The target is a putative gamma-glutamylcyclotransferase from Actinomycetes.

Target sequence: MPLFVYGTLCFEEVLGALLGRVPCAEPAALAGWRAAALARRPYPGLVPAPGGLARGCLLRGLTPEECAVLDAFEGAEYTMRAVAVDGGRAARTYVWCGGDVLAEDWDAERYAERVIAAYGR

Starting nanobody, numbered sequentially along its chain: EVQLVESGGGLVKPGGSLRLSCAASGFTFSYTVMAWFRQAPGKEREFVSKIYGDGSTRYADSVKGRFTISRDNAKNSLYLQMNSLRAEDTAVYYCARYNIRGKEIKTIWGQGTLVTVSS

A model of the two together, with the target as the first chain:
């Protein structure tokens, strides 16, 4: 089952560091949710948002071993949930289980600047 | 402890070649994204090239076609072959590794090796 990602895992530099390769990815969106900014964290949390939209990517072709690496990276503050992305396509995604959710959405461009400064283009 | 030790820098004439090496220890090299950065006098450190664990590569536009990054996982070594060198390539070259700790990115740097391109 494809994995929908909306935050740090959208960045090939992060996926490359975790998996040693960059999986095949395609643009996707998840209605009814948002990628929220989290207090004092550079990464987002996916939370329910009636009328909202979380933009991201579908990752395909992940092995069981690679999925275990991603689960460990996300840790206990996220849980896996089945969802339907644009067009009703079945996927799984990491949902935020913690607190500290801010009113604003996560700023992917600000995170991209951290990646560029650390990794290059 | 993670250590990155660069070597192979020196003085070379424009149009010449050098091969830089980086010996790595203290981590599982074969899965790690490795990179080269450089810093010219009075300038900010800039990206040169990176290589993923599967061998795929990326290059800064200023070095494409002239520089080649490679790795030897059996020797825990990263290389940069620099051809058609120009005065603008004069810099301290750093081996770098990205470490993801928790959900944050940290960069580990070597000490650097000086490359001077001068007639």
């Amino acid at each position: 089952m494809p994995l929908f990602v909306y935050g740090t895992l959208c960045f090939e530099e992060v996926l490359g560091a975790l998996l040693g390769r960059v999986p095949c990815a395609e643009p996707a969106a998840l209605a009814g949710w948002r990628a929220a900014a989290l207090a004092r964290r550079p990464y987002p949390g996916l939370v329910p948002a009636p009328g909202g939209l979380a933009r991201g990517c579908l990752l395909r072709g992940l092995t069981p071993e690679e999925c275990a690496v991603l689960d460990a990276f996300e840790g206990a503050e996220y849980t896996m949930r089945a969802v339907a992305v644009d067009g009703g396509r079945a996927a799984r995604t990491y949902v935020w289980c913690g607190g500290d959710v801010l009113a604003e959405d996560w700023d992917a461009e600000r995170y991209a600047e951290r990646v560029i400064a650390a990794y290059g283009r | 402890e993670v250590q990155l030790v660069e070597s192979g820098g020196g003085l070379v004439k424009p149009g010449g070649s050098l091969r830089l090496s980086c010996a790595a220890s203290g981590f599982t090299f074969s899965y790690t994204v490795m990179a080269w950065f450089r810093q010219a006098p009075g300038k900010e450190r800039e990206f040169v090239s990176k290589i993923y664990g599967d061998g795929s590569t990326r290059y800064a536009d200023s070095v494409k076609g002239r520089f080649t990054i490679s790795r030897d996982n059996a020797k825990n070594s990263l290389y940069l072959q620099m051809n058609s060198l120009r005065a603008e390539d004069t810099a301290v070259y750093y081996c770098a590794r990205y470490n993801i700790r928790g959900k944050e990115i940290k960069t580990i740097w070597g000490q650097g090796t000086l490359v001077t391109v001068s007639s």

All structures and outcomes here come from computation, with no affinity measured.

With Y31Q introduced in CDR1, the binder's predicted affinity holds about steady. The mutation trades an aromatic ring for a flexible amide. Neither design settles into a reliable position on the target, so there are no contacts to compare, and the starting design remains the incumbent.

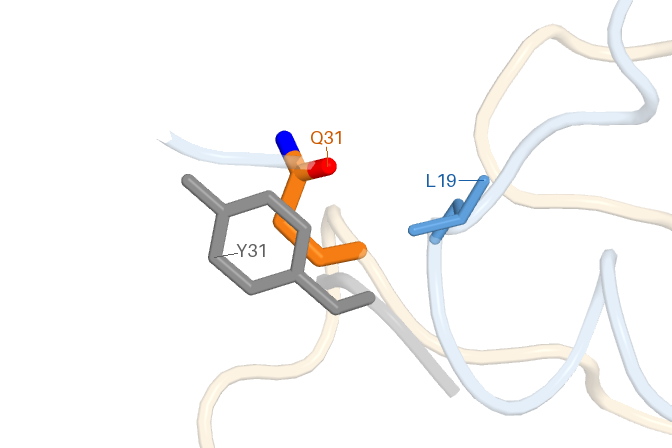
Y31Q near target Leu19, with the old side chain in gray, the new one in orange and the target in blue. Throughout, dashed lines are the polar contacts of just the one model drawn; the text follows the consensus of the predictions, so the two can differ.

Following Y98Q and K103Y, both in CDR3, the binder is expected to bind less tightly. One position loses a ring, while the other gains a ring and gives up a positive charge. The complex is still too uncertain to explain the decline, and both mutations are dropped.

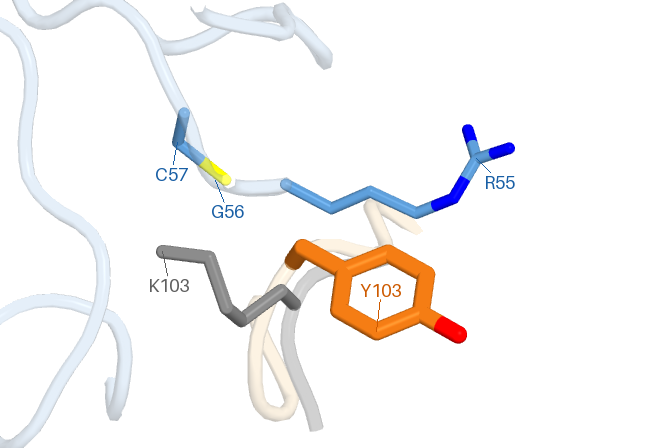
K103Y near target Arg55, Gly56 and Cys57, with the old binder laid onto the new pose.

For T32S in CDR1 with Y98L in CDR3, the takeaway is that predicted binding stays about level. Both side chains shrink, the first losing a methyl group and the second becoming aliphatic. No dependable binding arrangement emerges, and the incumbent stands.

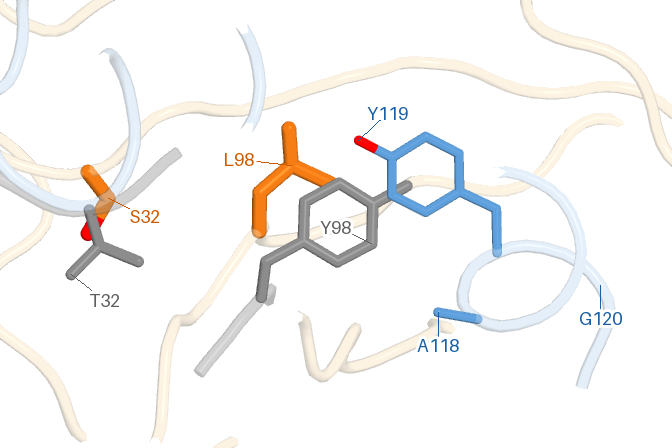
Y98L and T32S with target Ala118, Tyr119 and Gly120.

Against the incumbent, N99Y in CDR3 is predicted to be stronger. The binder now takes up a defined position on the target, yet its new Tyr99 makes no consistent contact there. The ring may help organize the loop, but the contacts do not explain the gain. This variant becomes the incumbent.

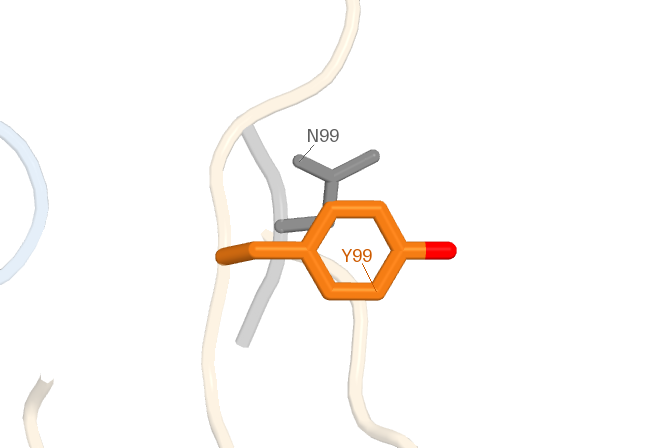
N99Y, with no target residue close enough to be drawn.

I105T in CDR3 is predicted to strongly disfavor complex formation. Binder Ile105 rests against Glu13, Val14 and Tyr119 in the target's helices, and with threonine the binder can no longer be placed reliably. A smaller, more polar side chain probably covers this partly hydrophobic patch poorly. Ile105 stays.

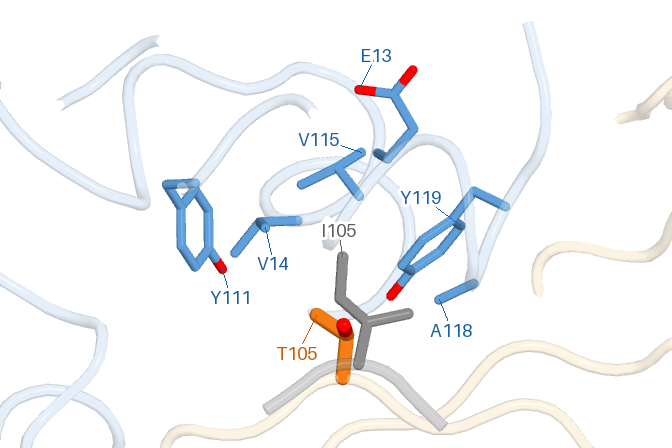
I105T among target Glu13, Val14, Tyr111, Val115, Ala118 and Tyr119.

The G53T variant, altered in CDR2, is modelled as associating far less readily than the incumbent. Binder Gly53 forms a main-chain hydrogen bond with the backbone of Gly20 in a target loop, whereas threonine leaves the whole complex ill defined. Such a close approach may need glycine's small size or conformational freedom. Gly53 is kept.

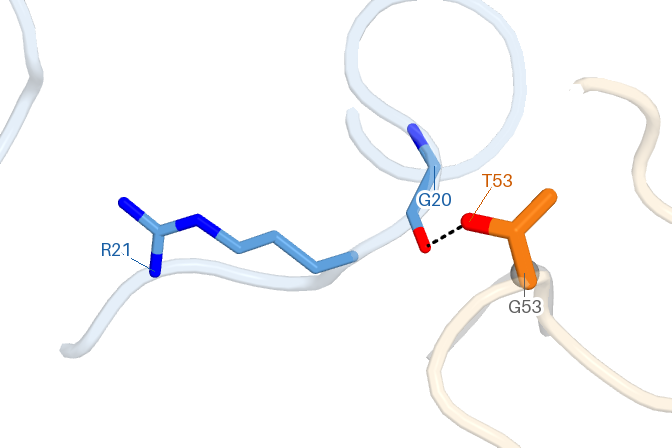
G53T beside target Gly20 and Arg21.

With Y31L in CDR1 and K103M in CDR3 introduced, predicted affinity falls sharply. Binder Tyr31 only grazes target Gly16, Leu19 and Gly20, but Lys103 lies against target Tyr43 and Phe73 and forms a salt bridge with Glu74. The variant has no reliable placement. Methionine's lack of charge is a plausible cause, although the pair does not isolate it. Neither mutation is retained.

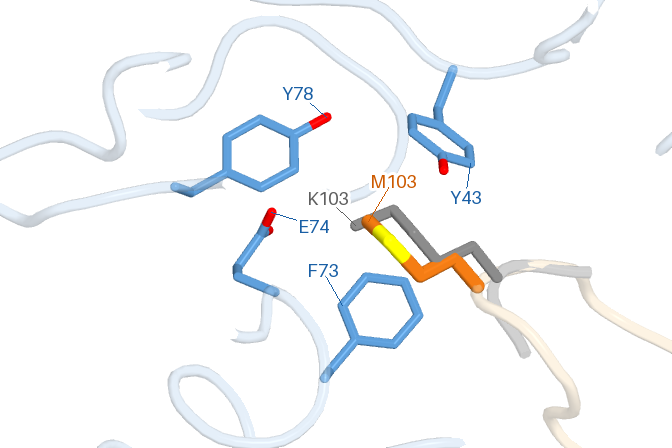
K103M with target Tyr43, Phe73, Glu74 and Tyr78.

Following V33T in CDR1 and I105L in CDR3, the binder is expected to bind much more tightly. Binder Val33 sits against target Gly16, while the more polar Thr33 only brushes Gly16 and Ala17. Binder Leu105 keeps isoleucine's contacts with target Glu13 and Tyr119, gives up Val14, and adds a hydrogen bond from its own backbone to Tyr119.

Elsewhere, binder Lys50 gains hydrogen bonds to the backbone of target Tyr119 and Gly120. Binder Phe37 leaves target Gly120, and binder Glu104 loses its salt bridge with target Arg114. Leucine's different branching may let the loop seat better while staying hydrophobic, but the credit belongs to the pair. Both mutations enter the incumbent.

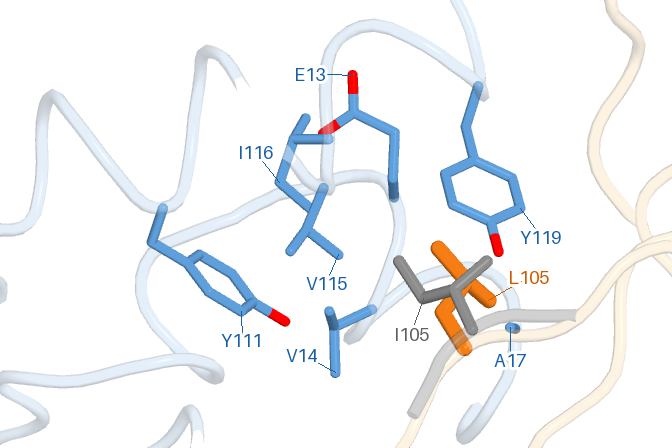
I105L among target Glu13, Val14, Ala17, Tyr111, Val115, Ile116 and Tyr119.

For Y98L with E104D, both in CDR3, the takeaway is that predicted binding improves. Binder Leu98 stays against target Tyr119 but lacks the tyrosine's hydrogen bond to that residue's backbone. Binder Glu104 has only a glancing contact with target Pro42, and the shorter Asp104 has no lasting partner.

Around them, binder Phe37 returns to target Gly120, the backbone of binder Tyr99 bonds to target Tyr119, and binder Ile100 reaches target Val14. Binder Lys50 loses its bonds to the target backbone, and Lys103 parts from target Tyr78. The gain may come from this resettling. Y98L made no clear difference alongside T32S in the starting design, so any benefit from it may depend on context. Both mutations are carried forward.

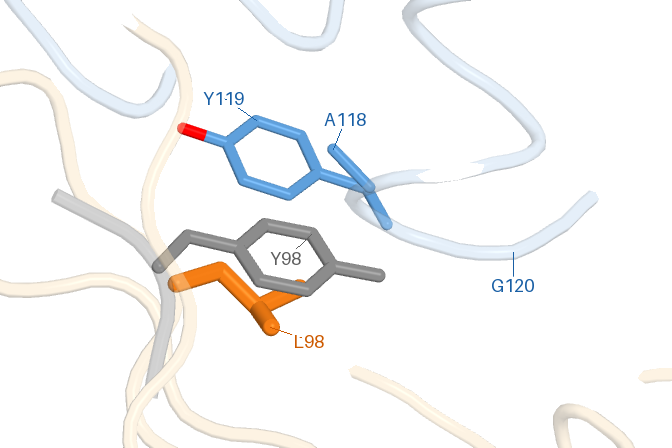
Y98L beside target Ala118, Tyr119 and Gly120.

Against the incumbent, T33M in CDR1 with I100Y in CDR3 is predicted to be far weaker. Binder Met33 presses more fully on target Gly16 and Ala17, and Tyr100 meets the same target residues as isoleucine: Val14, Ala17, Leu18 and Phe73. However, binder Phe37 leaves target Gly120, and hydrogen bonds disappear from binder Tyr99 to target Tyr119 and from binder Lys103 to the backbone of target Glu74. The added bulk may push neighboring parts of the interface apart. The incumbent stands.

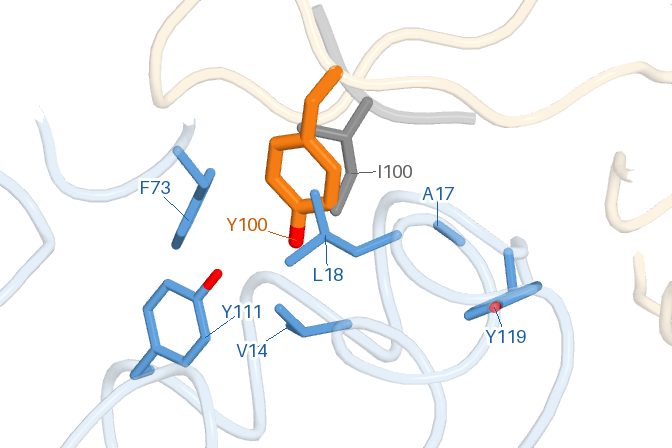
I100Y among target Val14, Ala17, Leu18, Phe73, Tyr111 and Tyr119.

D54Q in CDR2 with T107I in CDR3 is expected to strongly disfavor complex formation. Binder Gln54 keeps aspartate's backbone bond with target Gly20 and its contact with Arg21, and adds a hydrogen bond to the backbone of Leu19. Binder Ile107 replaces threonine's hydrogen bond to the backbone of target Ala118 with nonpolar contact on Ala118 and Tyr119. Binder Phe37, Tyr99 and Leu105 lose their respective links to target Gly120, Tyr119 and Val115. Losing the hydroxyl, or the negative charge near target Arg21, may outweigh the added contact. Both mutations are dropped.

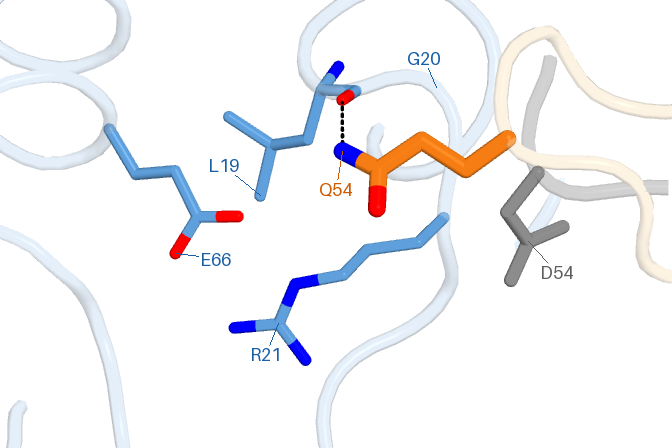
D54Q with target Leu19, Gly20, Arg21 and Glu66.

The variant with Y31R in CDR1 and L105H in CDR3 is modelled as associating far less readily. Binder residue 31 stays peripheral, skimming the target around Gly20. In this incumbent, Leu105 lies against target Val115, Ala118 and Tyr119. Histidine keeps those neighbors and adds hydrogen bonds to target Tyr111 and Tyr119, while binder Lys103 loses its bond to the backbone of target Glu74. The new bonds may not repay the cost of burying a polar ring, which would fit the I105T result, though Arg31 could also contribute. Neither mutation is kept.

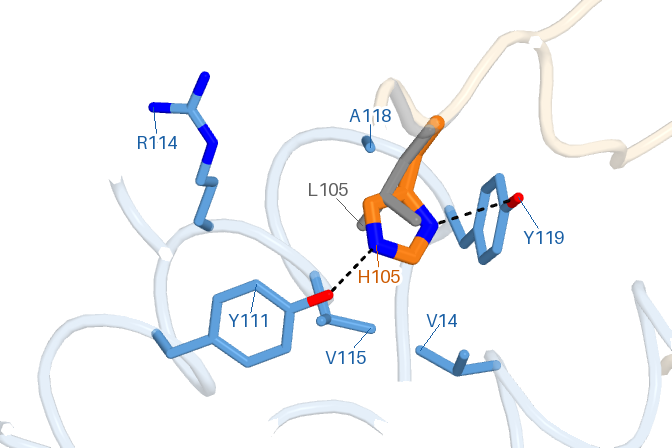
L105H among target Val14, Tyr111, Arg114, Val115, Ala118 and Tyr119.

With K50R in CDR2 and K103M in CDR3 introduced, predicted affinity falls. Binder Lys50 hardly reaches target Glu12 and Glu13, whereas arginine forms salt bridges with both and a hydrogen bond to the backbone of Tyr119. Binder Met103 still lies against target Tyr43 and Phe73 but loses the Glu74 salt bridge and the hydrogen bonds to the Phe73 and Glu74 backbone. The arginine's gains apparently do not make up for the missing amino group at 103. The incumbent is unchanged.

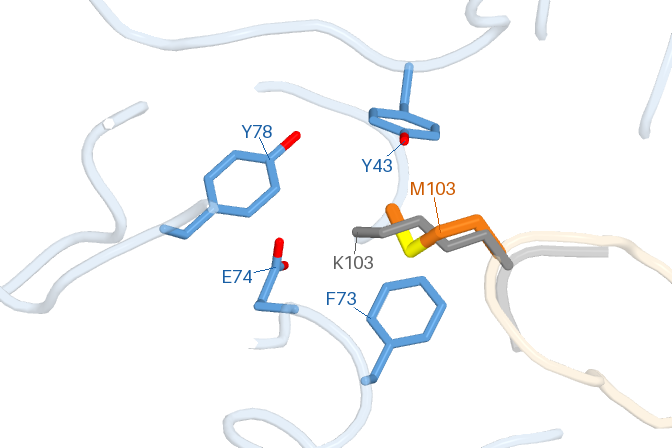
K103M beside target Tyr43, Phe73, Glu74 and Tyr78.

Following Y99M and I100M in CDR3, the binder is expected to bind less tightly. Binder residue 99 keeps its hydrogen bond to target Tyr119, which comes from the main chain. Met100 retains contact with target Val14, Leu18 and Phe73 but loses Ala17, while binder Leu105 picks up target Arg114. Flexible methionine may fit less snugly than isoleucine, or the loop may miss the support of its tyrosine. Both mutations are set aside.

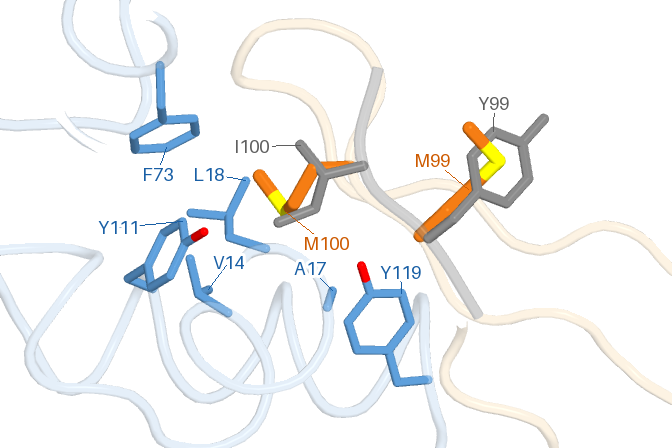
I100M and Y99M with target Val14, Ala17, Leu18, Phe73, Tyr111 and Tyr119.

For I100F with L105A in CDR3, the takeaway is that predicted binding deteriorates sharply. Binder Phe100 reaches the same hydrophobic target residues as isoleucine, so its larger ring finds no new partner. Binder Ala105 loses target Val115 and only grazes Ala118 and Tyr119, and binder Lys103 loses its bond to the backbone of target Glu74. Underfilling at 105, crowding at 100, or both could be responsible. The incumbent stays.

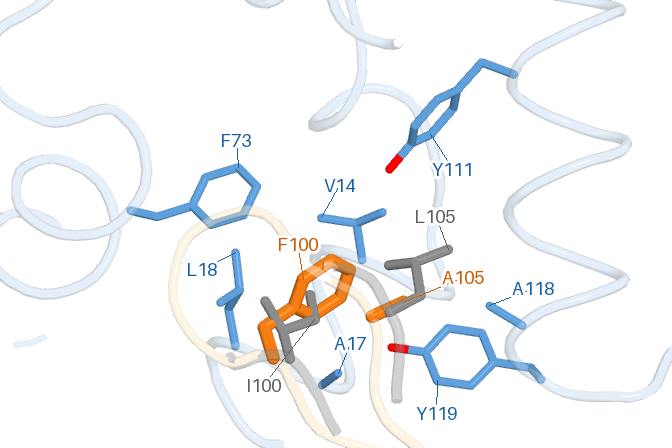
I100F and L105A with target Val14, Ala17, Leu18, Phe73, Tyr111, Ala118 and Tyr119.

Against the incumbent, K103A with K106A in CDR3 is predicted to be far weaker. Binder Ala103 keeps only target Tyr43, losing the lysine's packing and polar bonds with Phe73 and Glu74. Binder Ile100 also slips off target Val14. Binder residue 106 merely brushes target Tyr119 in either form, so the truncation at 103 is the likelier cause, though it is not tested alone. Both lysines are kept.

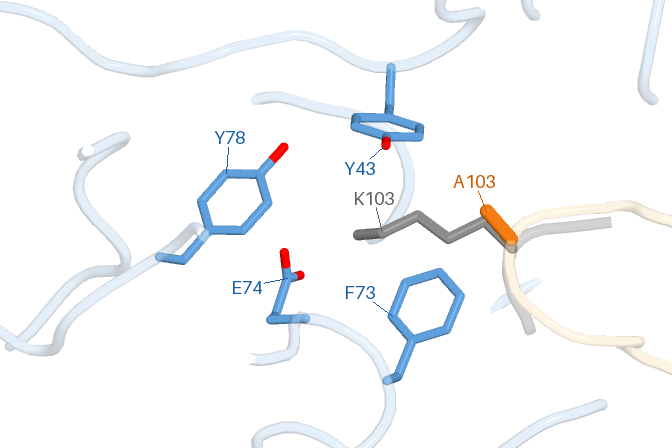
K103A with target Tyr43, Phe73, Glu74 and Tyr78.

Y31L in CDR1 with Y52R in CDR2 is predicted to strongly disfavor complex formation. Binder residue 31 makes only faint contact with target Gly20 either way. Binder Tyr52 lies against target Gly16 and Val22 and hydrogen-bonds to Glu12, while arginine keeps only Val22 and forms no salt bridge despite its charge. Binder Lys103 again loses its bond to the backbone of target Glu74. A rigid ring with a hydroxyl at its tip probably suits position 52 better, and neither mutation is adopted.

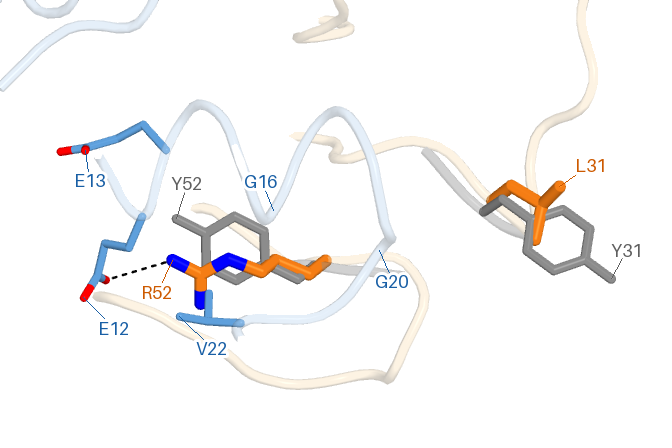
Y52R and Y31L with target Glu12, Glu13, Gly16, Gly20 and Val22.

The best design overall carries V33T, Y98L, N99Y, E104D and I105L. It has a confidently modelled interface and is predicted to bind far better than the starting nanobody.

Final sequence: EVQLVESGGGLVKPGGSLRLSCAASGFTFSYTTMAWFRQAPGKEREFVSKIYGDGSTRYADSVKGRFTISRDNAKNSLYLQMNSLRAEDTAVYYCARLYIRGKDLKTIWGQGTLVTVSS

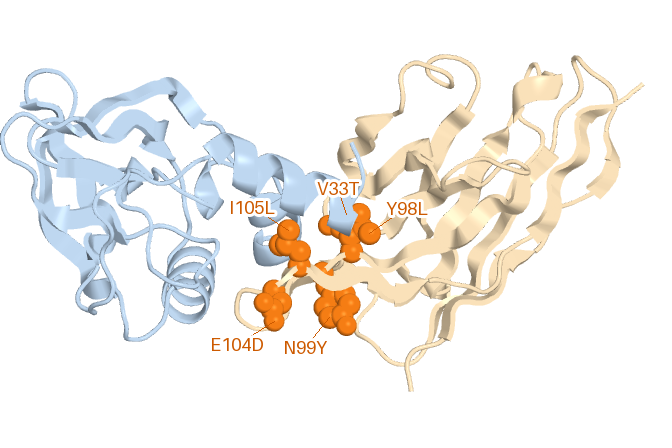
The whole final complex, with the target in pale blue, the binder in pale orange and the side chains that differ from the start as orange spheres.

For this target, the predictions favor a CDR3 that lays medium-sized aliphatic side chains against the helices. Binder Ile100 covers target Val14, Ala17, Leu18 and Phe73, Leu105 covers target Val115, Ala118 and Tyr119, and Leu98 also meets target Tyr119. They favor lysine at binder position 103, whose chain lies against target Tyr43 and Phe73 while its charge pairs with Glu74. Tyrosine is preferred at 99, although its bond to the target comes from the backbone, and threonine at 107 offers a hydroxyl to the backbone of target Ala118.

In CDR2, the favored design has Tyr52 and Arg58 engaging target Glu12, with Gly53 and Asp54 bonding backbone to backbone with target Gly20. The framework rings Phe37 and Phe47 cover the target's C-terminal end, from Tyr119 to Arg121.

The predictions most directly disfavor threonine at binder positions 53 and 105. With less certainty, because the mutations come in pairs, they also disfavor histidine or alanine at 105, aromatic rings or methionine at 100, an uncharged residue at 103, arginine at 52, and D54Q combined with T107I. Extra local contacts are not enough to raise predicted affinity, since several variants that add them lose interactions elsewhere and fare worse.